The target was a helix-turn-helix transcriptional regulator from Mycobacteriales, possibly a single domain of it.

Target sequence: MGEVREAVERDDDDDIIRVPEVARMTGAPQGSVRYWDSTGVGPPSFKLQGRRVYRRGAVRRWIEQQEQAAADQRGGGDAA

Starting antibody Fv, numbered sequentially along each chain: VH: DVQLQESGPGLVKPSQSLSLTCTVTGYSITSGHVWNWIRQFPGNELEWMGYIAYDGRIDYNPSLKSRISITRDTSKNQFFLQLNPVTTEDTATYYCARDGKRDDPDQYWGQGTLVTVSA VL: DIKMTQSPSLMSASPGEKVTMTCSASSSVIFVYWYQQKPRSSPKPWIYLVSNLASGVPARFSGSGSGTSYSLTISSMEAEDAATYYCQQGTQLPLTFGAGTKLEIK

In silico complex, binder last:
């Protein structure tokens, strides 16, 4: 008897989210997320009606990019 | 040619307030970047103290939480550090610095100013 | 806070030798910076975002690493490279520095 898992859709990729949710998604404090934005190294953000916001999908893709960069560095370091 | 210069008293008595000014030339502190205070202790240990960003946002090192204030005067292109109260353990060289960012990566540090806290 | 541990604390190298020093983070970081400091001078930006040389830094320097392990390498030591080198993580506030590696010329 197999366990049934609900399929997780990425239809929330277009959600507009703010710094607290970005912090939750990345596991970083809110201050760190704001710092990343100020230095241009974090997920893409934009102003919407005077507020700094993000698309959830953009944050996910940014996280994936950090994961891939780390994997590439380990793979390169292992070459013989 | 961005330049940062620290200024302020070099000697402060314990329990008093330390106040420093960073004067910035060659770049407006409201145009971008974050504007930091960093100190270096006599044993050469570096400690980030906090910043004020171009848009006025502030963040502090939790280790300094109730003692630190960073402010700015945008009309003079200056930002300020206040640390109150101080003890002899706050003796250090104080630097102001502009962080780089991905599309404008140059960092700039001031020359540093030694502050001695002594009775 | 993320602790940055530099190793060794002191090292020497002769002209022409390859030099490698390391910086270890207490938890995973993404953005690492290196500074060169000589006596009575402010820290000078040297390497930014792990592997990019700051303006004016000689091509013999390189930076690498990921996760918790980072290094600065000098392919061929020059006398002018004698200095203390600090790493710094820019991933999580508070920003934190290593204690430095002092590099001397033999």
């Amino acid at each position: 008897m197999g366990e049934v898992r609900e399929a997780v859709e990425r239809d929330d990729d277009d959600d507009i989210i703010r710094v607290p949710e970005v912090a939750r998604m990345t596991g970083a404090p809110q201050g760190s997320v704001r710092y990343w934005d100020s230095t241009g190294v974090g997920p893409p953000s934009f102003k919407l009606q005077g507020r700094r916001v993000y698309r959830r999908g953009a944050v996910r893709r940014w996280i994936e990019q950090q994961e891939q960069a780390a994997a590439d560095q380990r793979g390169g370091g292992d070459a013989a | 040619d961005v330049q940062l210069q620290e200024s302020g008293p070099g000697l402060v008595k314990p329990s008093q307030s330390l106040s420093l000014t960073c004067t910035v030339t060659g770049y407006s502190i409201t145009s971008g970047h974050v504007w930091n205070w960093i100190r270096q202790f006599p044993g050469n240990e570096l400690e980030w103290m906090g910043y004020i960003a171009y848009d006025g946002r502030i963040d502090y090192n939790p280790s300094l939480k109730s003692r630190i204030s960073i402010t700015r005067d945008t009309s003079k292109n200056q930002f300020f550090l206040q640390l109150n109260p101080v003890t002899t353990e706050d003796t250090a060289t104080y630097y102001c610095a502009r962080d780089g960012k991905r599309d404008d990566p140059d960092q700039y540090w001031g020359q540093g100013t030694l502050v001695t806290v002594s009775a | 806070d993320i602790k940055m541990t530099q190793s060794p604390s002191l090292m020497s190298a002769s002209p022409g030798e390859k030099v490698t020093m390391t910086c270890s983070a207490s938890s995973s970081v993404i953005f690492v910076y290196w500074y060169q400091q000589k006596p009575r001078s402010s820290p000078k930006p040297w390497i930014y975002l792990v592997s990019n040389l700051a303006s004016g830094v000689p091509a013999r320097f390189s930076g690498s690493g990921s996760g918790t392990s980072y290094s600065l390498t000098i392919s061929s030591m020059e006398a002018e490279d004698a200095a203390t080198y600090y790493c710094q993580q820019g991933t999580q506030l508070p920003l934190t520095f290593g204690a430095g590696t002092k590099l001397e010329i033999k």

All structures and binding effects described here were computed, not measured.

## Mutant 1: VH R102H/VL L95F

The predicted call on VH R102H/VL L95F was much worse binding. In the starting design, VH R102 in CDR-H3 formed a main-chain hydrogen bond with the backbone of target T39, and VL L95 in CDR-L3 lay against target Y35. The mutant could not be placed reliably on the target, so its contacts were unknown. Either ring may have fitted poorly, and the starting design remained the template.

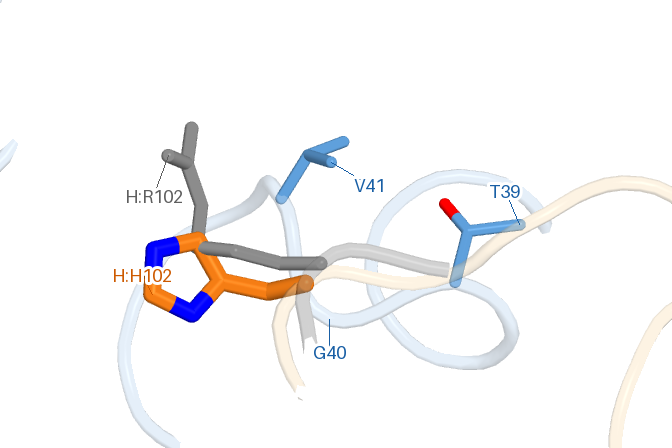
VH R102H near target T39, G40 and V41, with the old side chain in gray, the new one in orange and target residues in blue. Each close-up shows one of several predicted models, with close polar atoms joined by dashes; the text counts only contacts that most of the models share.

## Mutant 2: VL F31L

On this prediction, VL F31L would make binding far weaker. The phenylalanine in CDR-L1 had rested against target W36 and V41, whereas the leucine mutant gave no dependable model of the complex. Leucine is also hydrophobic, which suggested that this patch needed the size or flat face of an aromatic ring. F31 was retained.

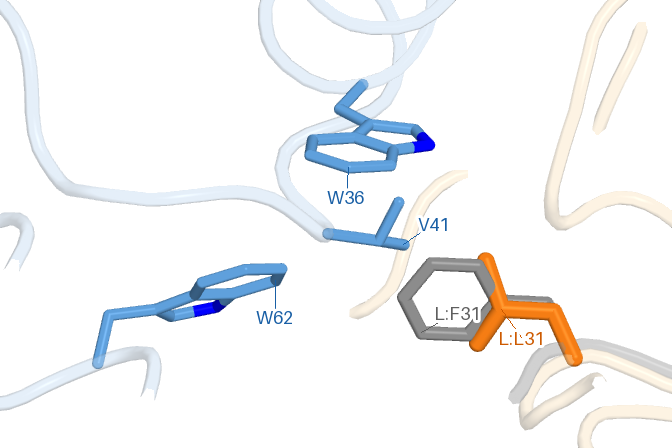
VL F31L beside target W36, V41 and W62.

## Mutant 3: VH R57D/K101R

As for VH R57D/K101R, the binder ended up with better predicted binding. VH R57 in CDR-H2 had placed a positive charge against target R34. Aspartate kept the contact and formed a salt bridge, and nearby VH D59 gained its own bridge to R34. In CDR-H3, R101 preserved the lysine's contact with target T39 and added a hydrogen bond to the backbone of target S38, a residue that VH V34 now also touched.

Both substitutions made chemical sense, although their contributions could not be separated. This mutant became the template.

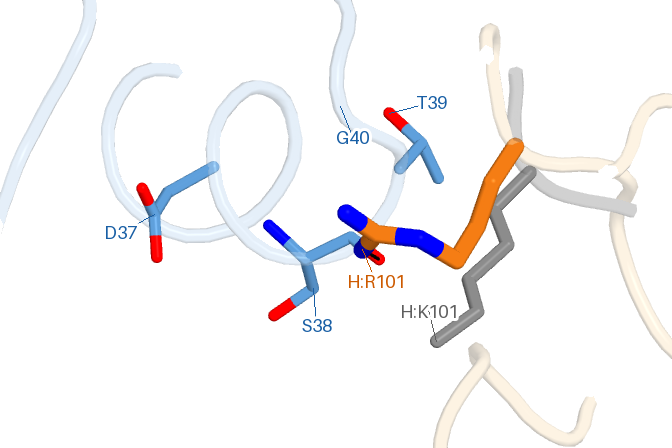
VH K101R beside target D37, S38, T39 and G40.

## Mutant 4: VH V34H/D57G

VH V34H/D57G drew a prediction of much poorer binding. VH V34 in CDR-H1 had nestled against target Y35, S38 and T39. Histidine kept the Y35 and S38 contacts and hydrogen-bonded to S38, but lost T39. Glycine at VH 57 gave up the salt bridge to target R34, and VH D99 lost its hydrogen bond to target Y35. The new bond evidently could not offset these losses, and the pair was discarded.

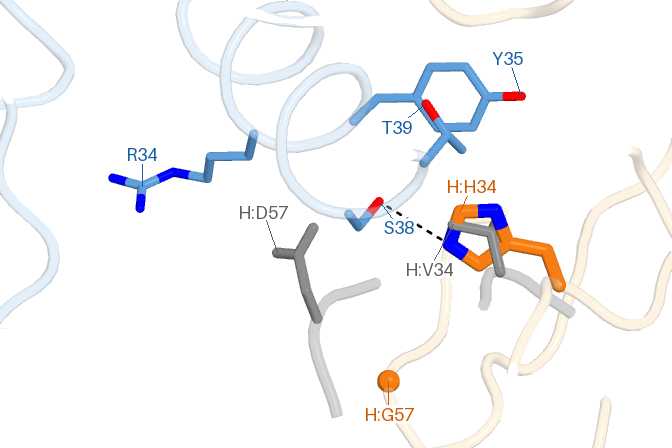
VH V34H/D57G with target R34, Y35, S38 and T39.

## Mutant 5: VL V50D

According to the prediction, VL V50D would weaken binding severely. Neither valine nor aspartate at this CDR-L2 position touched the target consistently, yet the binder shifted. VL F31 lost target W36, VL L49 lost target V41 and VL Q92 lost target P29, while VH R102 gained a contact with target G40. The effect appeared indirect, perhaps because a charge disturbed the neighboring hydrophobic residues. The valine stayed.

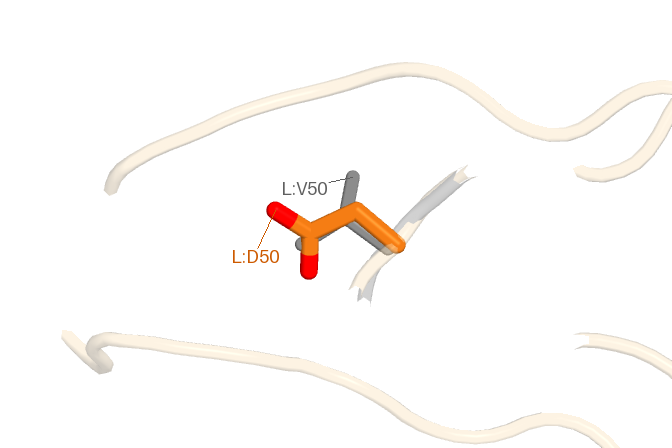
VL V50D, with the old binder laid onto the new pose and no target residue close enough to be drawn.

## Mutant 6: VH D57R/G100P

With VH D57R/G100P, the binder came out worse in predicted binding. The restored arginine hydrogen-bonded to target S38, but again brought like charges together at target R34. The salt bridges from both VH 57 and VH D59 disappeared, as did the contact of VH V34 with target Y35. Proline in CDR-H3, like the glycine before it, only grazed target T39. Charge repulsion was a plausible cause, though proline could also have strained the loop. Neither substitution was kept.

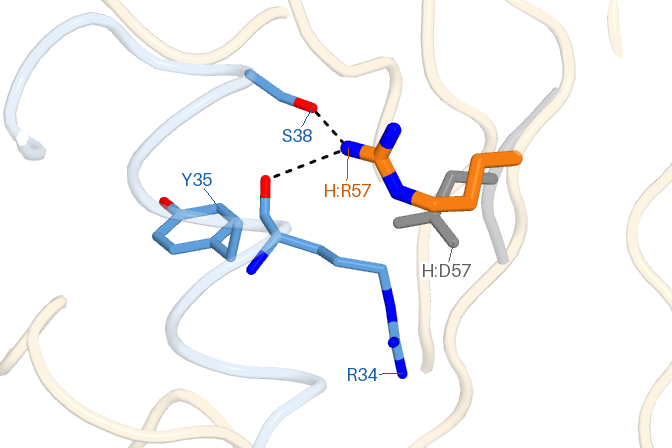
VH D57R with target R34, Y35 and S38.

## Mutant 7: VH R101N

For VH R101N, the computed verdict was worse binding. Asparagine still touched target T39 but made no hydrogen bond to the backbone of target S38. The adjacent VH R102 also lost its main-chain bond to T39. Although asparagine can donate hydrogen bonds, it was probably too short to stand in for arginine, and the template was unchanged.

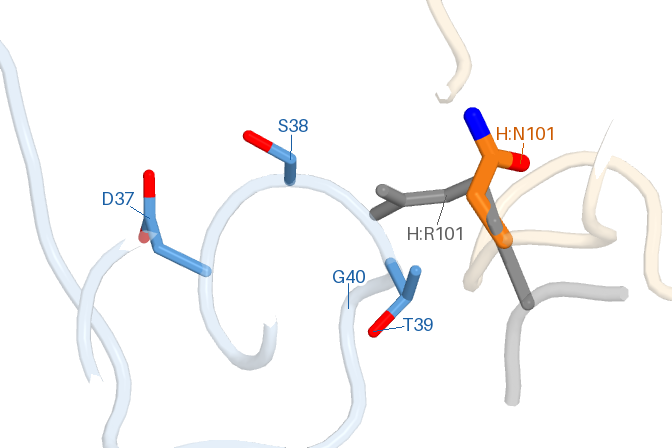
VH R101N beside target D37, S38, T39 and G40.

## Mutant 8: VH R101L

By this prediction, VH R101L would weaken binding. Leucine maintained the contact with target T39, but its side chain had no donor for the backbone of target S38. Taken with the asparagine mutant, this implied that touching T39 was not enough, and that arginine's reach and hydrogen bonding mattered. R101 was retained.

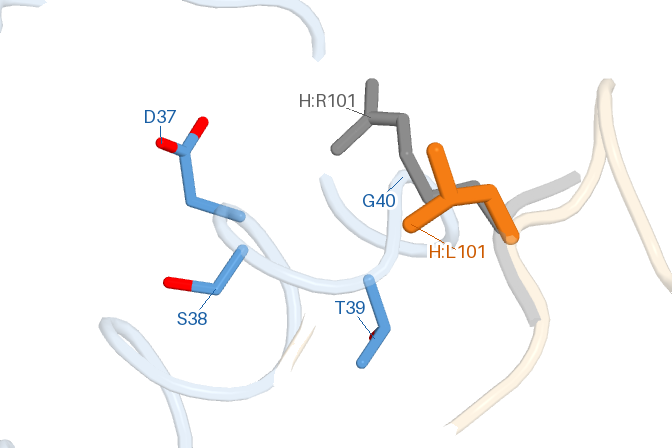
VH R101L beside target D37, S38, T39 and G40.

## Mutant 9: VL L93S

As for VL L93S, the binder was expected to bind far less well. The leucine in CDR-L3 had covered target G31 and Y35 while its backbone hydrogen-bonded to target S32. Serine preserved that bond, which needed no particular side chain, but lost both packing contacts. The salt bridge between VH D59 and target R34 also disappeared. Nonpolar bulk therefore seemed important here, and the leucine stayed.

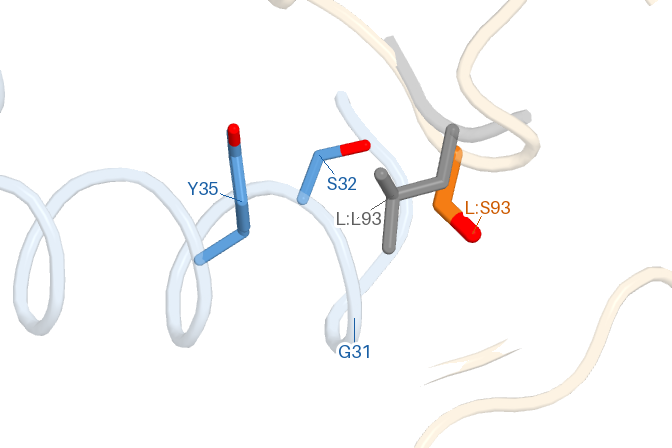
VL L93S with target G31, S32 and Y35.

## Mutant 10: VL F31W/Q92L

The predicted call on VL F31W/Q92L was better binding. Tryptophan kept the contacts with target W36 and V41 and extended to target W62. In CDR-L3, leucine exchanged the glutamine's packing against target P29 for glancing contacts with target A28, P29, S32 and W36. VL L49 lost its contact with target V41.

A larger ring on a hydrophobic patch was an attractive explanation, consistent with the F31L result, but neither substitution was tested alone. Both passed into the new template.

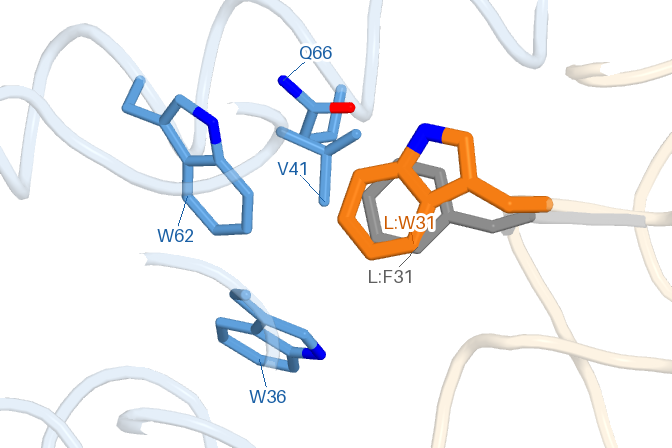
VL F31W with target W36, V41, W62 and Q66.

## Mutant 11: VH Y51S

On this prediction, VH Y51S would make binding weaker. The tyrosine in CDR-H2 had leaned against target Y35, whereas serine made no lasting contact with the target. Shortening the side chain so much probably left a gap beside the target's ring. The substitution was not carried forward.

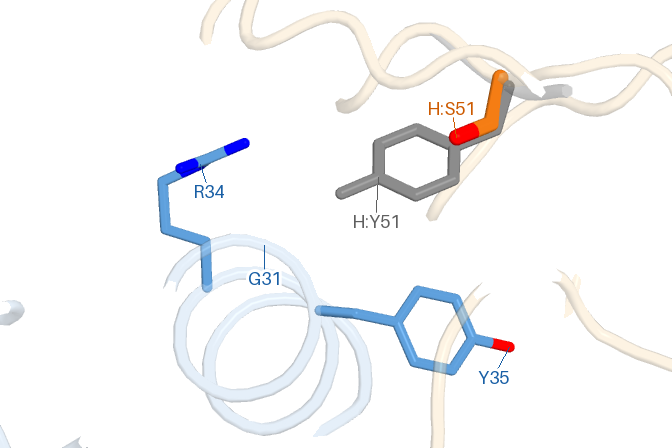
VH Y51S near target G31, R34 and Y35.

## Mutant 12: VH A53L/VL I30L

With VH A53L/VL I30L, the binder was predicted to bind about as well as before. Alanine in CDR-H2 had only brushed target S38, and its replacement lay against target R34. In CDR-L1, leucine touched target Q66 as isoleucine had. VH Y51 gained a hydrogen bond to the backbone of target G31 and VL L49 regained target V41, but VH D59 lost its salt bridge to R34. Gains and losses may have cancelled, and the template stood.

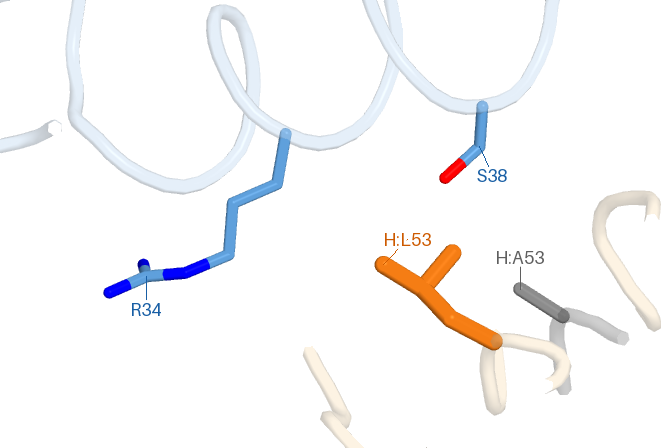
VH A53L beside target R34 and S38.

## Mutant 13: VL G90K

For VL G90K, the computed verdict was better binding. Glycine in CDR-L3 had scarcely reached target Y35, whereas lysine lay against it. VH D99 also gained a contact with target T39. Lysine's long hydrocarbon stem can cover an aromatic ring, so it probably filled space that glycine had left empty. No salt bridge to the target appeared, and the role of the charge remained uncertain. This mutant became the template.

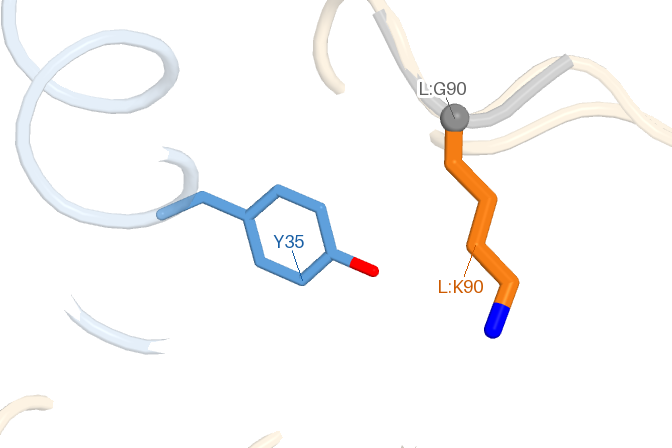
VL G90K beside target Y35.

## Mutant 14: VH Q107E

According to the prediction, VH Q107E would make no real difference to binding. Neither glutamine nor glutamate at this CDR-H3 position had a persistent contact with the target. The added charge apparently had no partner to attract or repel, and it was not adopted.

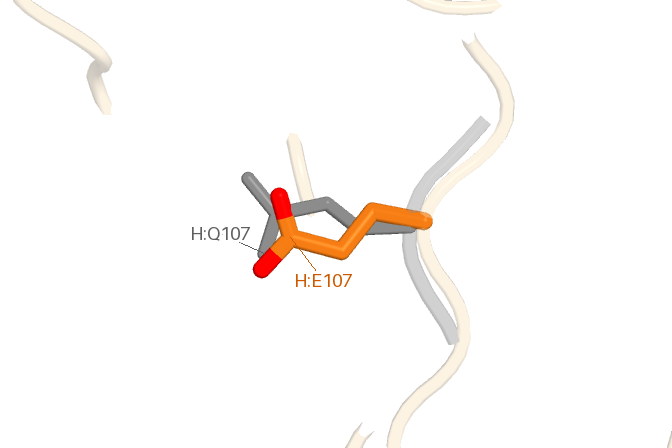
VH Q107E, with no target residue close enough to be drawn.

## Mutant 15: VH Y51K/D106E

As for VH Y51K/D106E, the binder ended up with about the same predicted binding. Lysine only skimmed target Y35, where tyrosine had made a fuller contact, and VH 106 in CDR-H3 stayed clear of the target with either acid. The contacts did not readily explain why lysine was tolerated when serine was not. Its length may have preserved some cover, although compensation by D106E could not be excluded. The template was kept.

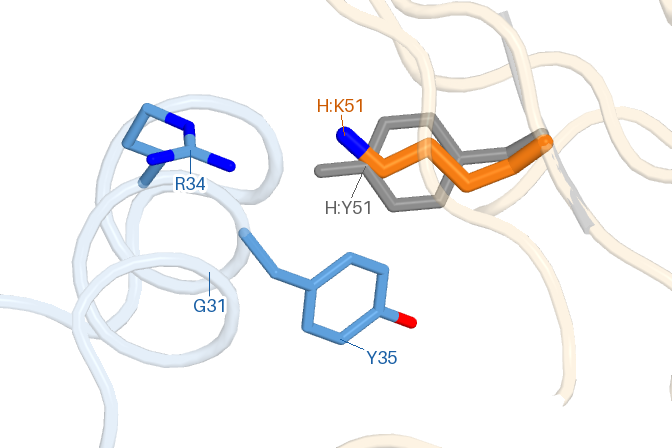
VH Y51K near target G31, R34 and Y35.

## The final design and the target's preferences

The best design was mutant 13, which carried VH R57D/K101R and VL F31W/G90K/Q92L. Its interface was modelled with confidence, and its predicted binding was far better than that of the starting design.

Final sequence: VH: DVQLQESGPGLVKPSQSLSLTCTVTGYSITSGHVWNWIRQFPGNELEWMGYIAYDGDIDYNPSLKSRISITRDTSKNQFFLQLNPVTTEDTATYYCARDGRRDDPDQYWGQGTLVTVSA VL: DIKMTQSPSLMSASPGEKVTMTCSASSSVIWVYWYQQKPRSSPKPWIYLVSNLASGVPARFSGSGSGTSYSLTISSMEAEDAATYYCQQKTLLPLTFGAGTKLEIK

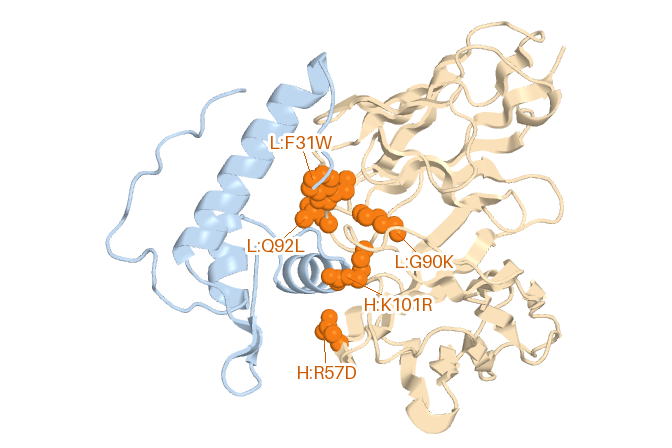
The whole final complex, with the target in pale blue, the binder in pale orange and side chains that differ from the start as orange spheres.

The predictions favored a binder that enclosed target Y35, using VH V34 and Y51, VL K90, L93 and L95, and a hydrogen bond from VH D99. Side-chain bulk appeared valuable at VL 90, VL 93 and VH 51, though the last might not need a ring. Around this center, they favored acids at VH 57 and 59 opposite target R34, and arginine at VH 101 to reach the backbone of target S38. They also favored a large aromatic residue at VL 31, whose contact with target V41 persisted in the final model, although those with W36 and W62 did not. Main-chain hydrogen bonds from VH R102, VL T91 and VL L93 engaged target T39, W36 and S32, respectively.

The predictions disfavored serine at VL 93 or VH 51, leucine at VL 31, asparagine or leucine at VH 101, and aspartate at VL 50, even without direct contact. Paired substitutions gave more tentative warnings against VH R102H/VL L95F, against histidine at VH 34 or proline at VH 100, and against removing or reversing the negative charge that faced target R34.